Scientist: The target is a TerB family tellurite resistance protein from Pseudomonadota.

Target sequence: MTTKPICSIKWNSLKKADHKFMISKHNFRKTDDFFKQILSALNYEKGIDQQRIALKMIRDEHFSDSELEILIPIIINIAVDGNIDNLPSAREVLFNNALNSNDIVRKKLTSMFDDFLSSEDDWIYMRLSELLIFLNYNDLRKRLIDKCKNSTDENILDVYTTFLQDYGWL

Starting minibinder sequence: MNKIFTTEEAIKVVRASLLRLERDGRYEGSPTAERLLKVASDAVDAGRYDDDAIAKVKAAYAAFRAEHGLGNSFPMRLLERAVRRL

Here is the predicted structure of the unmutated complex.
């Protein structure tokens, strides 16, 4: 069954705004300091909305490996300890880049892993557990499971119970 | 091209995520949620991850997604990514 949608005035206005956004993205990509501005906007102090737009650009545009080496650690921090509104977008960027054979996401997350564990913070552990399951990084996930299940901190043990036990079989 | 999840892992993630959503009280009484859980569970219980299992999971997810939209919770996001890899 094929039924065409009703094309209201408000729908057409939405289409026009989307078109203008796509044109703006294209033109911005051509600016001389594109990467510098993306990097600046990705910083938390530039605001949650600026970070959101930067994540969309990183998702949609091509970046070199050397640029990704700089961006990925920042995005990992957003995915683990950032503003909740931007966690899903950060995780999508990491997921898409984890498909690449260059392993930048695994390399950077591995190098940052001990710092995250040293936090002893249930919020960070919860978000890290989600990211590790999302990326299916079994070796790092086992290390976090061991840390959480042996904890005397009720909130950290709850991370083990809620998320790692349900997906620990991966 | 690298894959994050094998077919077996993806279907098991679908099952685990729906069980978690059910435990959290989400989608109670939803026929599409029940169907998706059933097809994923049948594949896991049988240990069969062939094209027929994949097709059934994808079809059930399409109906589930059409009824409920894309949720923002972790189990919903993980479920969507797992199906995308099938």

Colleague: All structures and binding outcomes here are computational predictions, and none has been measured.

Scientist: What does E9L do, in the binder's first helix?

Colleague: E9 hydrogen-bonds to the target's N136 and rests against its L170. With leucine, predicted binding is much weaker, so the starting design remains the template. The mutant has no reliable placement on the target. Leucine's side chain cannot hydrogen-bond, which may explain the loss.

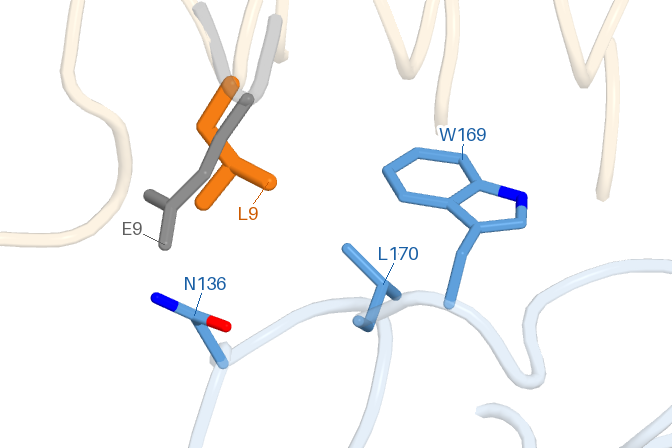
E9L is shown near target N136, W169 and L170, with the old side chain gray, the new one orange and target residues blue. In every panel, a dashed line is a polar contact in that particular model; only those that persist from model to model count as bonds in the text.

Scientist: And R20E, farther along that helix?

Colleague: R20 forms a salt bridge with target D166, hydrogen-bonds to the backbone of T162 and touches F163. The mutant is predicted to bind worse. Its bound arrangement is uncertain, but glutamate would probably be repelled by the aspartate that attracts arginine.

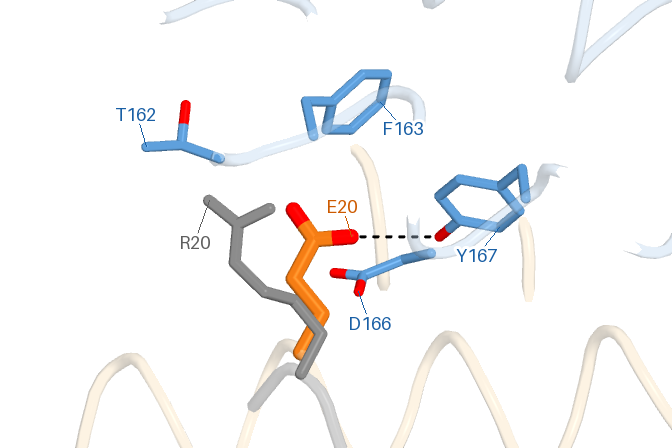
R20E is shown with target T162, F163, D166 and Y167.

Scientist: What about S17F, between those positions?

Colleague: The small serine hydrogen-bonds to target Y167. Predicted affinity falls sharply, and no dependable complex emerges. Phenylalanine lacks the hydroxyl, and its ring may be too bulky to fit beside the tyrosine.

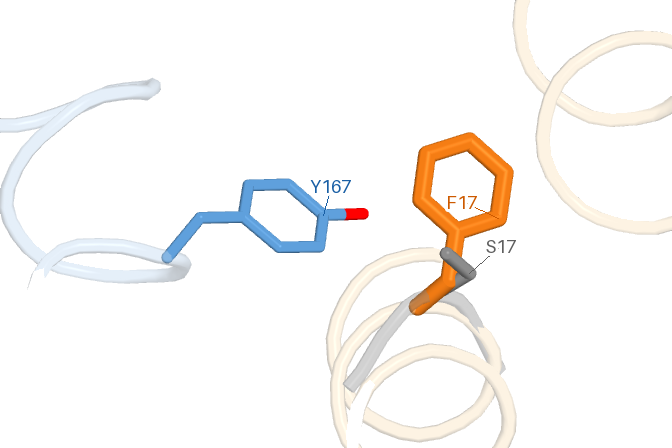
S17F is overlaid on the template's pose beside target Y167.

Scientist: Suppose we combine F5Q+R81Y?

Colleague: F5, in the binder's opening loop, touches target N136. R81, in its fourth helix, makes a salt bridge with target E92 and lies against F95 and F134. The pair comes out far behind in the prediction, with no trustworthy binding geometry. Losing either the loop's aromatic ring or the helix's positive charge could matter, but their effects cannot be separated.

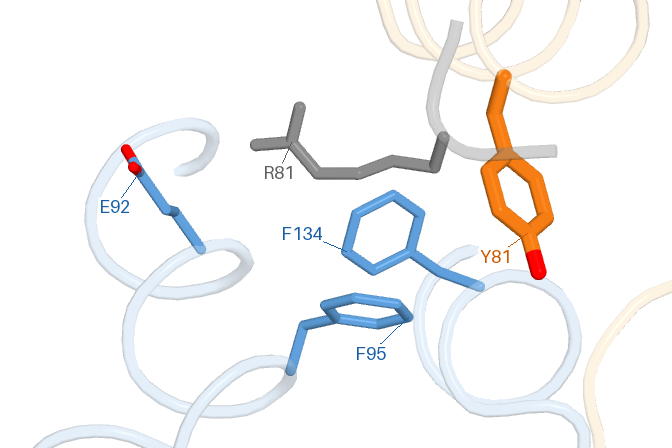
R81Y is shown with target E92, F95 and F134.

Scientist: Back in the first helix, how does V13R fare?

Colleague: V13 makes a nonpolar contact with target L170. Arginine is predicted to destabilize the complex greatly. Its contacts cannot be assigned with confidence, though a long, charged side chain plausibly fits poorly against this hydrophobic patch.

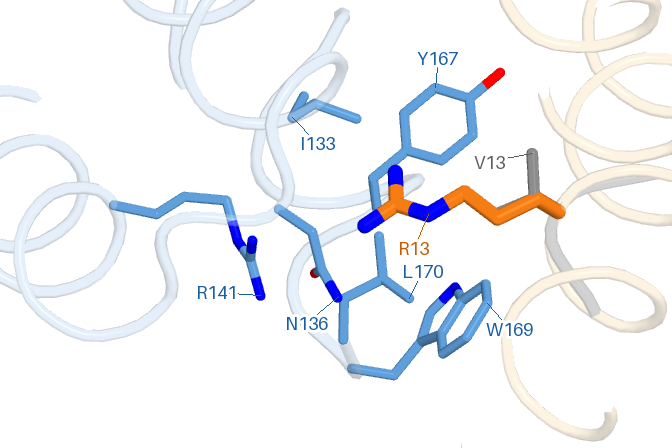
V13R is laid onto the template's pose among target I133, N136, R141, Y167, W169 and L170.

Scientist: What happens with F74N, in the fourth helix?

Colleague: F74 nestles against target E130, I133, F163 and Y167. Predicted binding is far weaker, and the mutant finds no convincing position. A small, polar asparagine probably cannot replace the ring's broad packing surface.

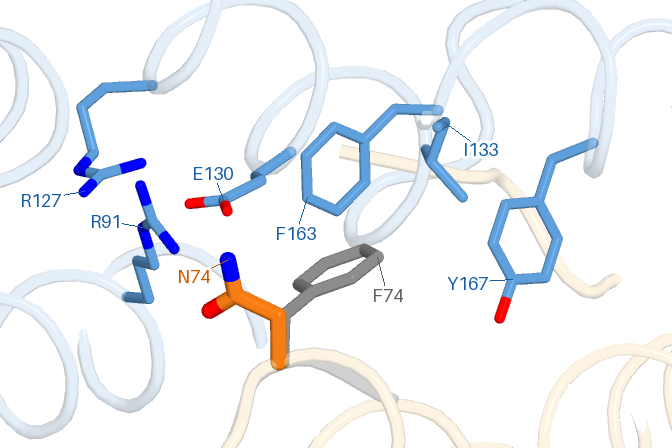
F74N is superimposed on the template's pose near target E130, I133, F163 and Y167.

Scientist: And R77Q, about one helical turn along?

Colleague: R77 only grazes target P88 and F134. Predicted affinity rises greatly, and this mutant becomes the template. Q77 packs against both residues and hydrogen-bonds to the target's R91 and P88 backbone. A shorter, neutral amide likely suits this spot better than a positive charge near another arginine.

Other contacts shift too. Binder N72 now meets target P88, while binder E9 loses target L170 and binder F74 loses target F163. Binder R20 trades its bond to target T162 for packing against D166.

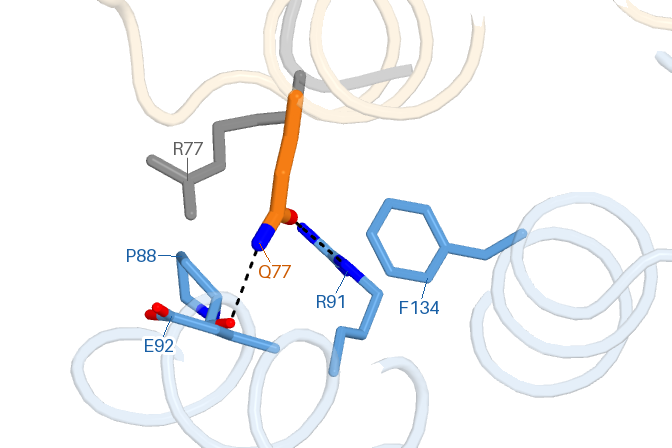
R77Q is shown with target P88, R91, E92 and F134.

Scientist: With Q77 in place, what does E9H do?

Colleague: E9 still hydrogen-bonds to target N136. The mutant is predicted to bind much worse. Histidine lies against target W169 and L170 without making that bond, and binder I4 loses its hold on target F95, L99 and L135. The new packing apparently cannot make up for those losses.

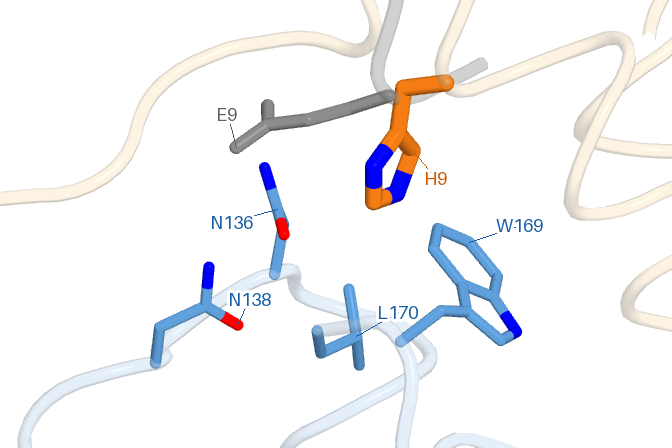
E9H is shown with target N136, N138, W169 and L170.

Scientist: How about E9F?

Colleague: This replaces the same hydrogen-bond partner of target N136, and it comes out far behind the template in the prediction. The ring touches target N136, W169 and L170, but binder F5, V13 and S17 lose their respective contacts with target N136, L170 and Y167. Position 9 seems to need a well-placed polar group more than extra surface.

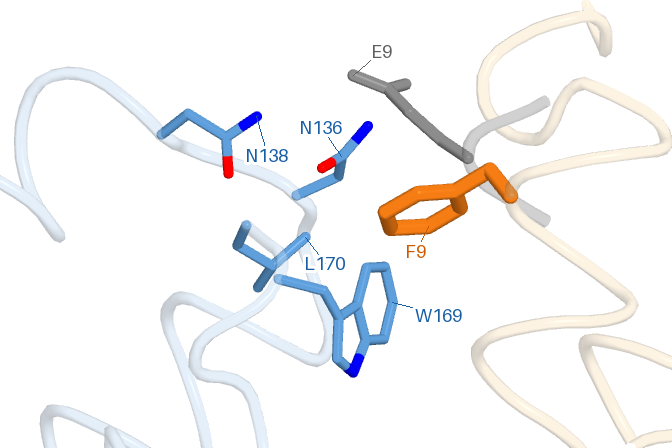
E9F is shown beside target N136, N138, W169 and L170.

Scientist: What does V13L change?

Colleague: The template's valine rests on target L170. Predicted binding is stronger with leucine, so V13L joins R77Q in the template. L13 contacts target Y167 and W169 instead, although binder S17 loses its bond to that tyrosine and binder I4 loses target L135. Extra reach toward the aromatic rings probably helps, provided the side chain stays nonpolar, unlike arginine.

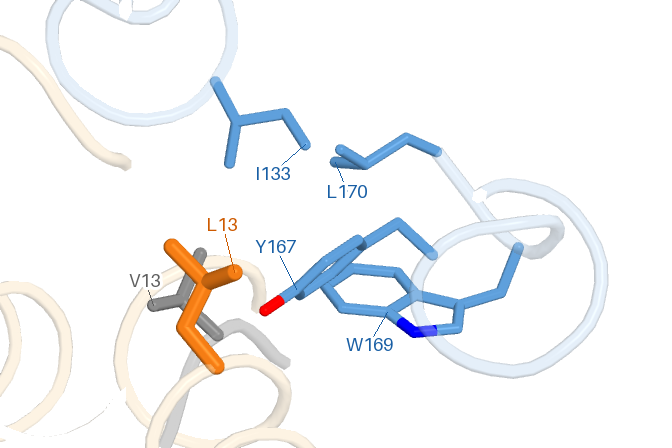
V13L is shown with target I133, Y167, W169 and L170.

Scientist: And E9Y+R23H, both in the first helix?

Colleague: E9 bonds to target N136, while R23 touches target Q165 and forms a salt bridge with D166. Predicted affinity drops steeply, leaving no reliable picture of the contacts. The other rings tried at position 9 make tyrosine a suspect, but the histidine may contribute too.

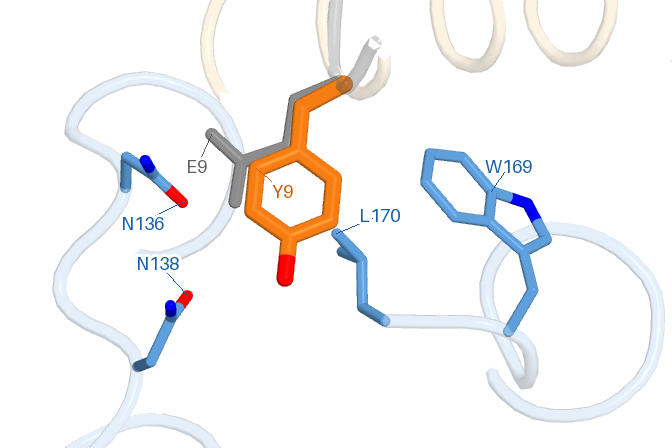
E9Y is overlaid on the template's pose near target N136, N138, W169 and L170.

Scientist: What about F74V?

Colleague: In this template, F74 contacts target R91, E130, I133, F134 and Y167. Valine is predicted to destabilize the complex severely. It keeps only E130 of those partners, although binder I4 gains target A98. Together with F74N, this suggests that the site needs a large side chain, and that being hydrophobic is not enough.

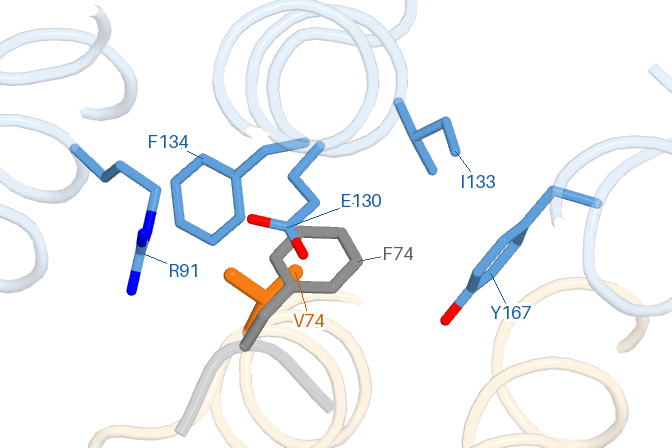
F74V is shown among target R91, E130, I133, F134 and Y167.

Scientist: How does N2I do, in the opening loop?

Colleague: N2 just brushes target L99. Predicted binding is essentially unchanged, so the template keeps asparagine. Isoleucine makes the same glancing contact, probably too peripheral for its chemistry to matter much.

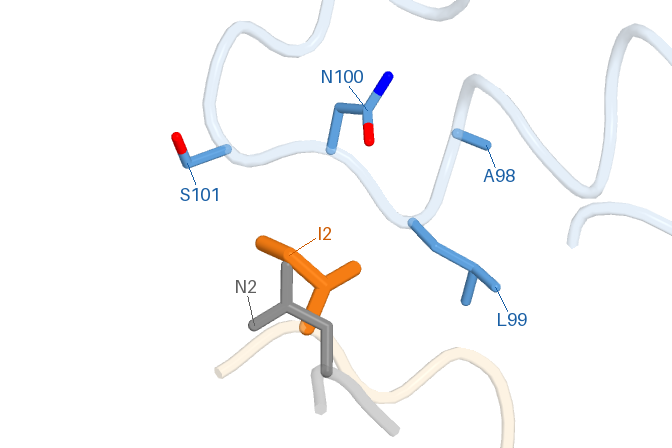
N2I is shown near target A98, L99, N100 and S101.

Scientist: What comes of E9Q+N72D?

Colleague: E9 has its hydrogen bond to target N136, and N72, in the loop before the fourth helix, touches target P88. The pair is predicted to bind better, and both mutations enter the template. Q9 and D72 preserve those contacts, while binder R81 gains a hydrogen bond to target N96 and binder N2 settles against target L99.

Glutamine retains glutamate's length and ability to hydrogen-bond, which may be why it is tolerated where leucine and the rings are not. Neither mutation appears alone, so the gain belongs to the pair.

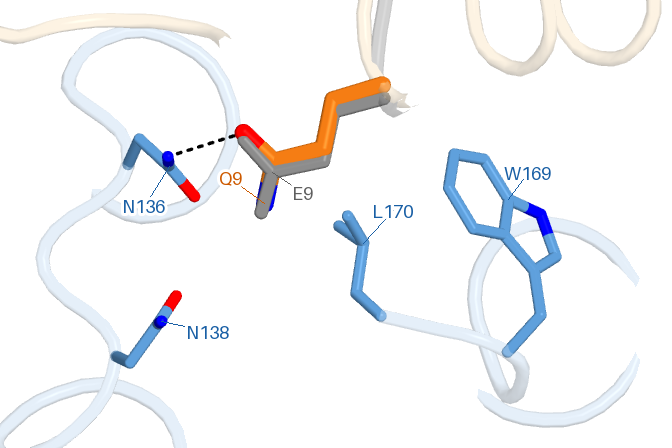
E9Q is shown with target N136, N138, W169 and L170.

Scientist: And R85Q, near the end of the fourth helix?

Colleague: R85 touches target F95 and L99 in the starting design, but has no consistent partner in the current template. The mutant comes out ahead in the prediction and becomes the template. Q85 rests against target F95, and binder F5 gains target F134. A shorter, uncharged side chain may settle more easily on this nonpolar surface.

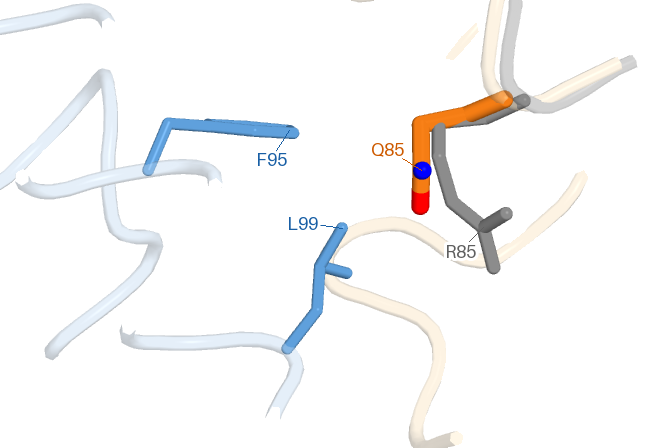
R85Q is shown with target F95 and L99.

Scientist: What does R23K do?

Colleague: R23 still lies against target Q165 and pairs with D166. Predicted affinity holds about level, and the template keeps arginine. Lysine only skims target T162 and D166. Elsewhere, binder Q9 and L13 gain target L170, and binder R20 regains its bond to target T162, while binder F5, A16 and R20 each lose some packing. These shifts may offset each other, or the salt bridge from position 23 may add little.

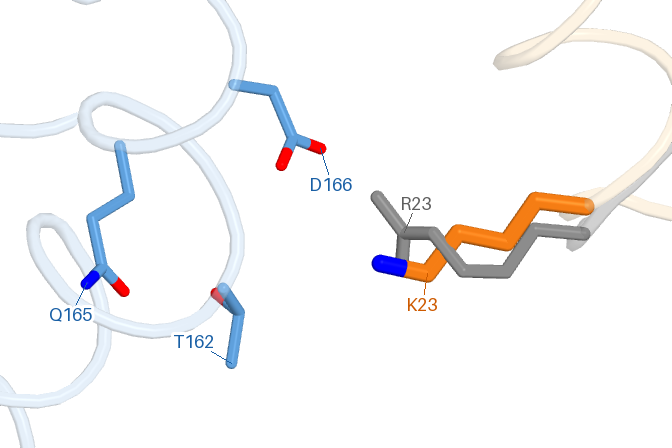
R23K is shown with target T162, Q165 and D166.

Scientist: Which design ranks best overall?

Colleague: The one carrying E9Q+V13L+N72D+R77Q+R85Q. It is predicted to bind far better than the starting design, with a confidently modelled interface.

Its sequence is: MNKIFTTEQAIKLVRASLLRLERDGRYEGSPTAERLLKVASDAVDAGRYDDDAIAKVKAAYAAFRAEHGLGDSFPMQLLERAVRQL

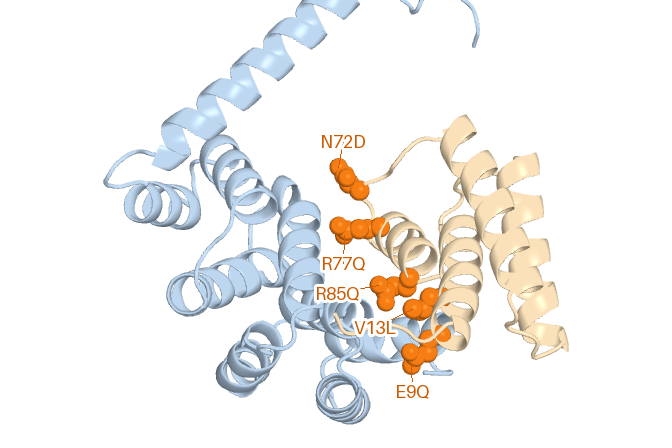
The whole final complex is shown with the target pale blue, the binder pale orange and side chains that differ from the start as orange spheres.

Scientist: So what does this target want from a binder?

Colleague: In the binder's fourth helix, the predictions favor a large aromatic side chain at 74, against target I133, F134 and Y167. They prefer glutamine to arginine at 77, where it bonds to target P88 and R91, and at 85, beside target F95.

In the first helix, they favor glutamine or glutamate at 9 to bond with target N136, leucine at 13 against target Y167 and W169, and arginine at 20 opposite target D166. Binder I4, F5, L78 and R81 also cover the target's hydrophobic surface, with R81 reaching target E92 and N96, though none is varied alone. The binder's D72 is supported only alongside Q9, and positions 2 and 23 each tolerate one tested substitution.

The predictions argue against leucine or rings at 9, arginine at 13, a bulky ring at 17, a negative charge at 20, a small side chain at 74, and the combination F5Q+R81Y.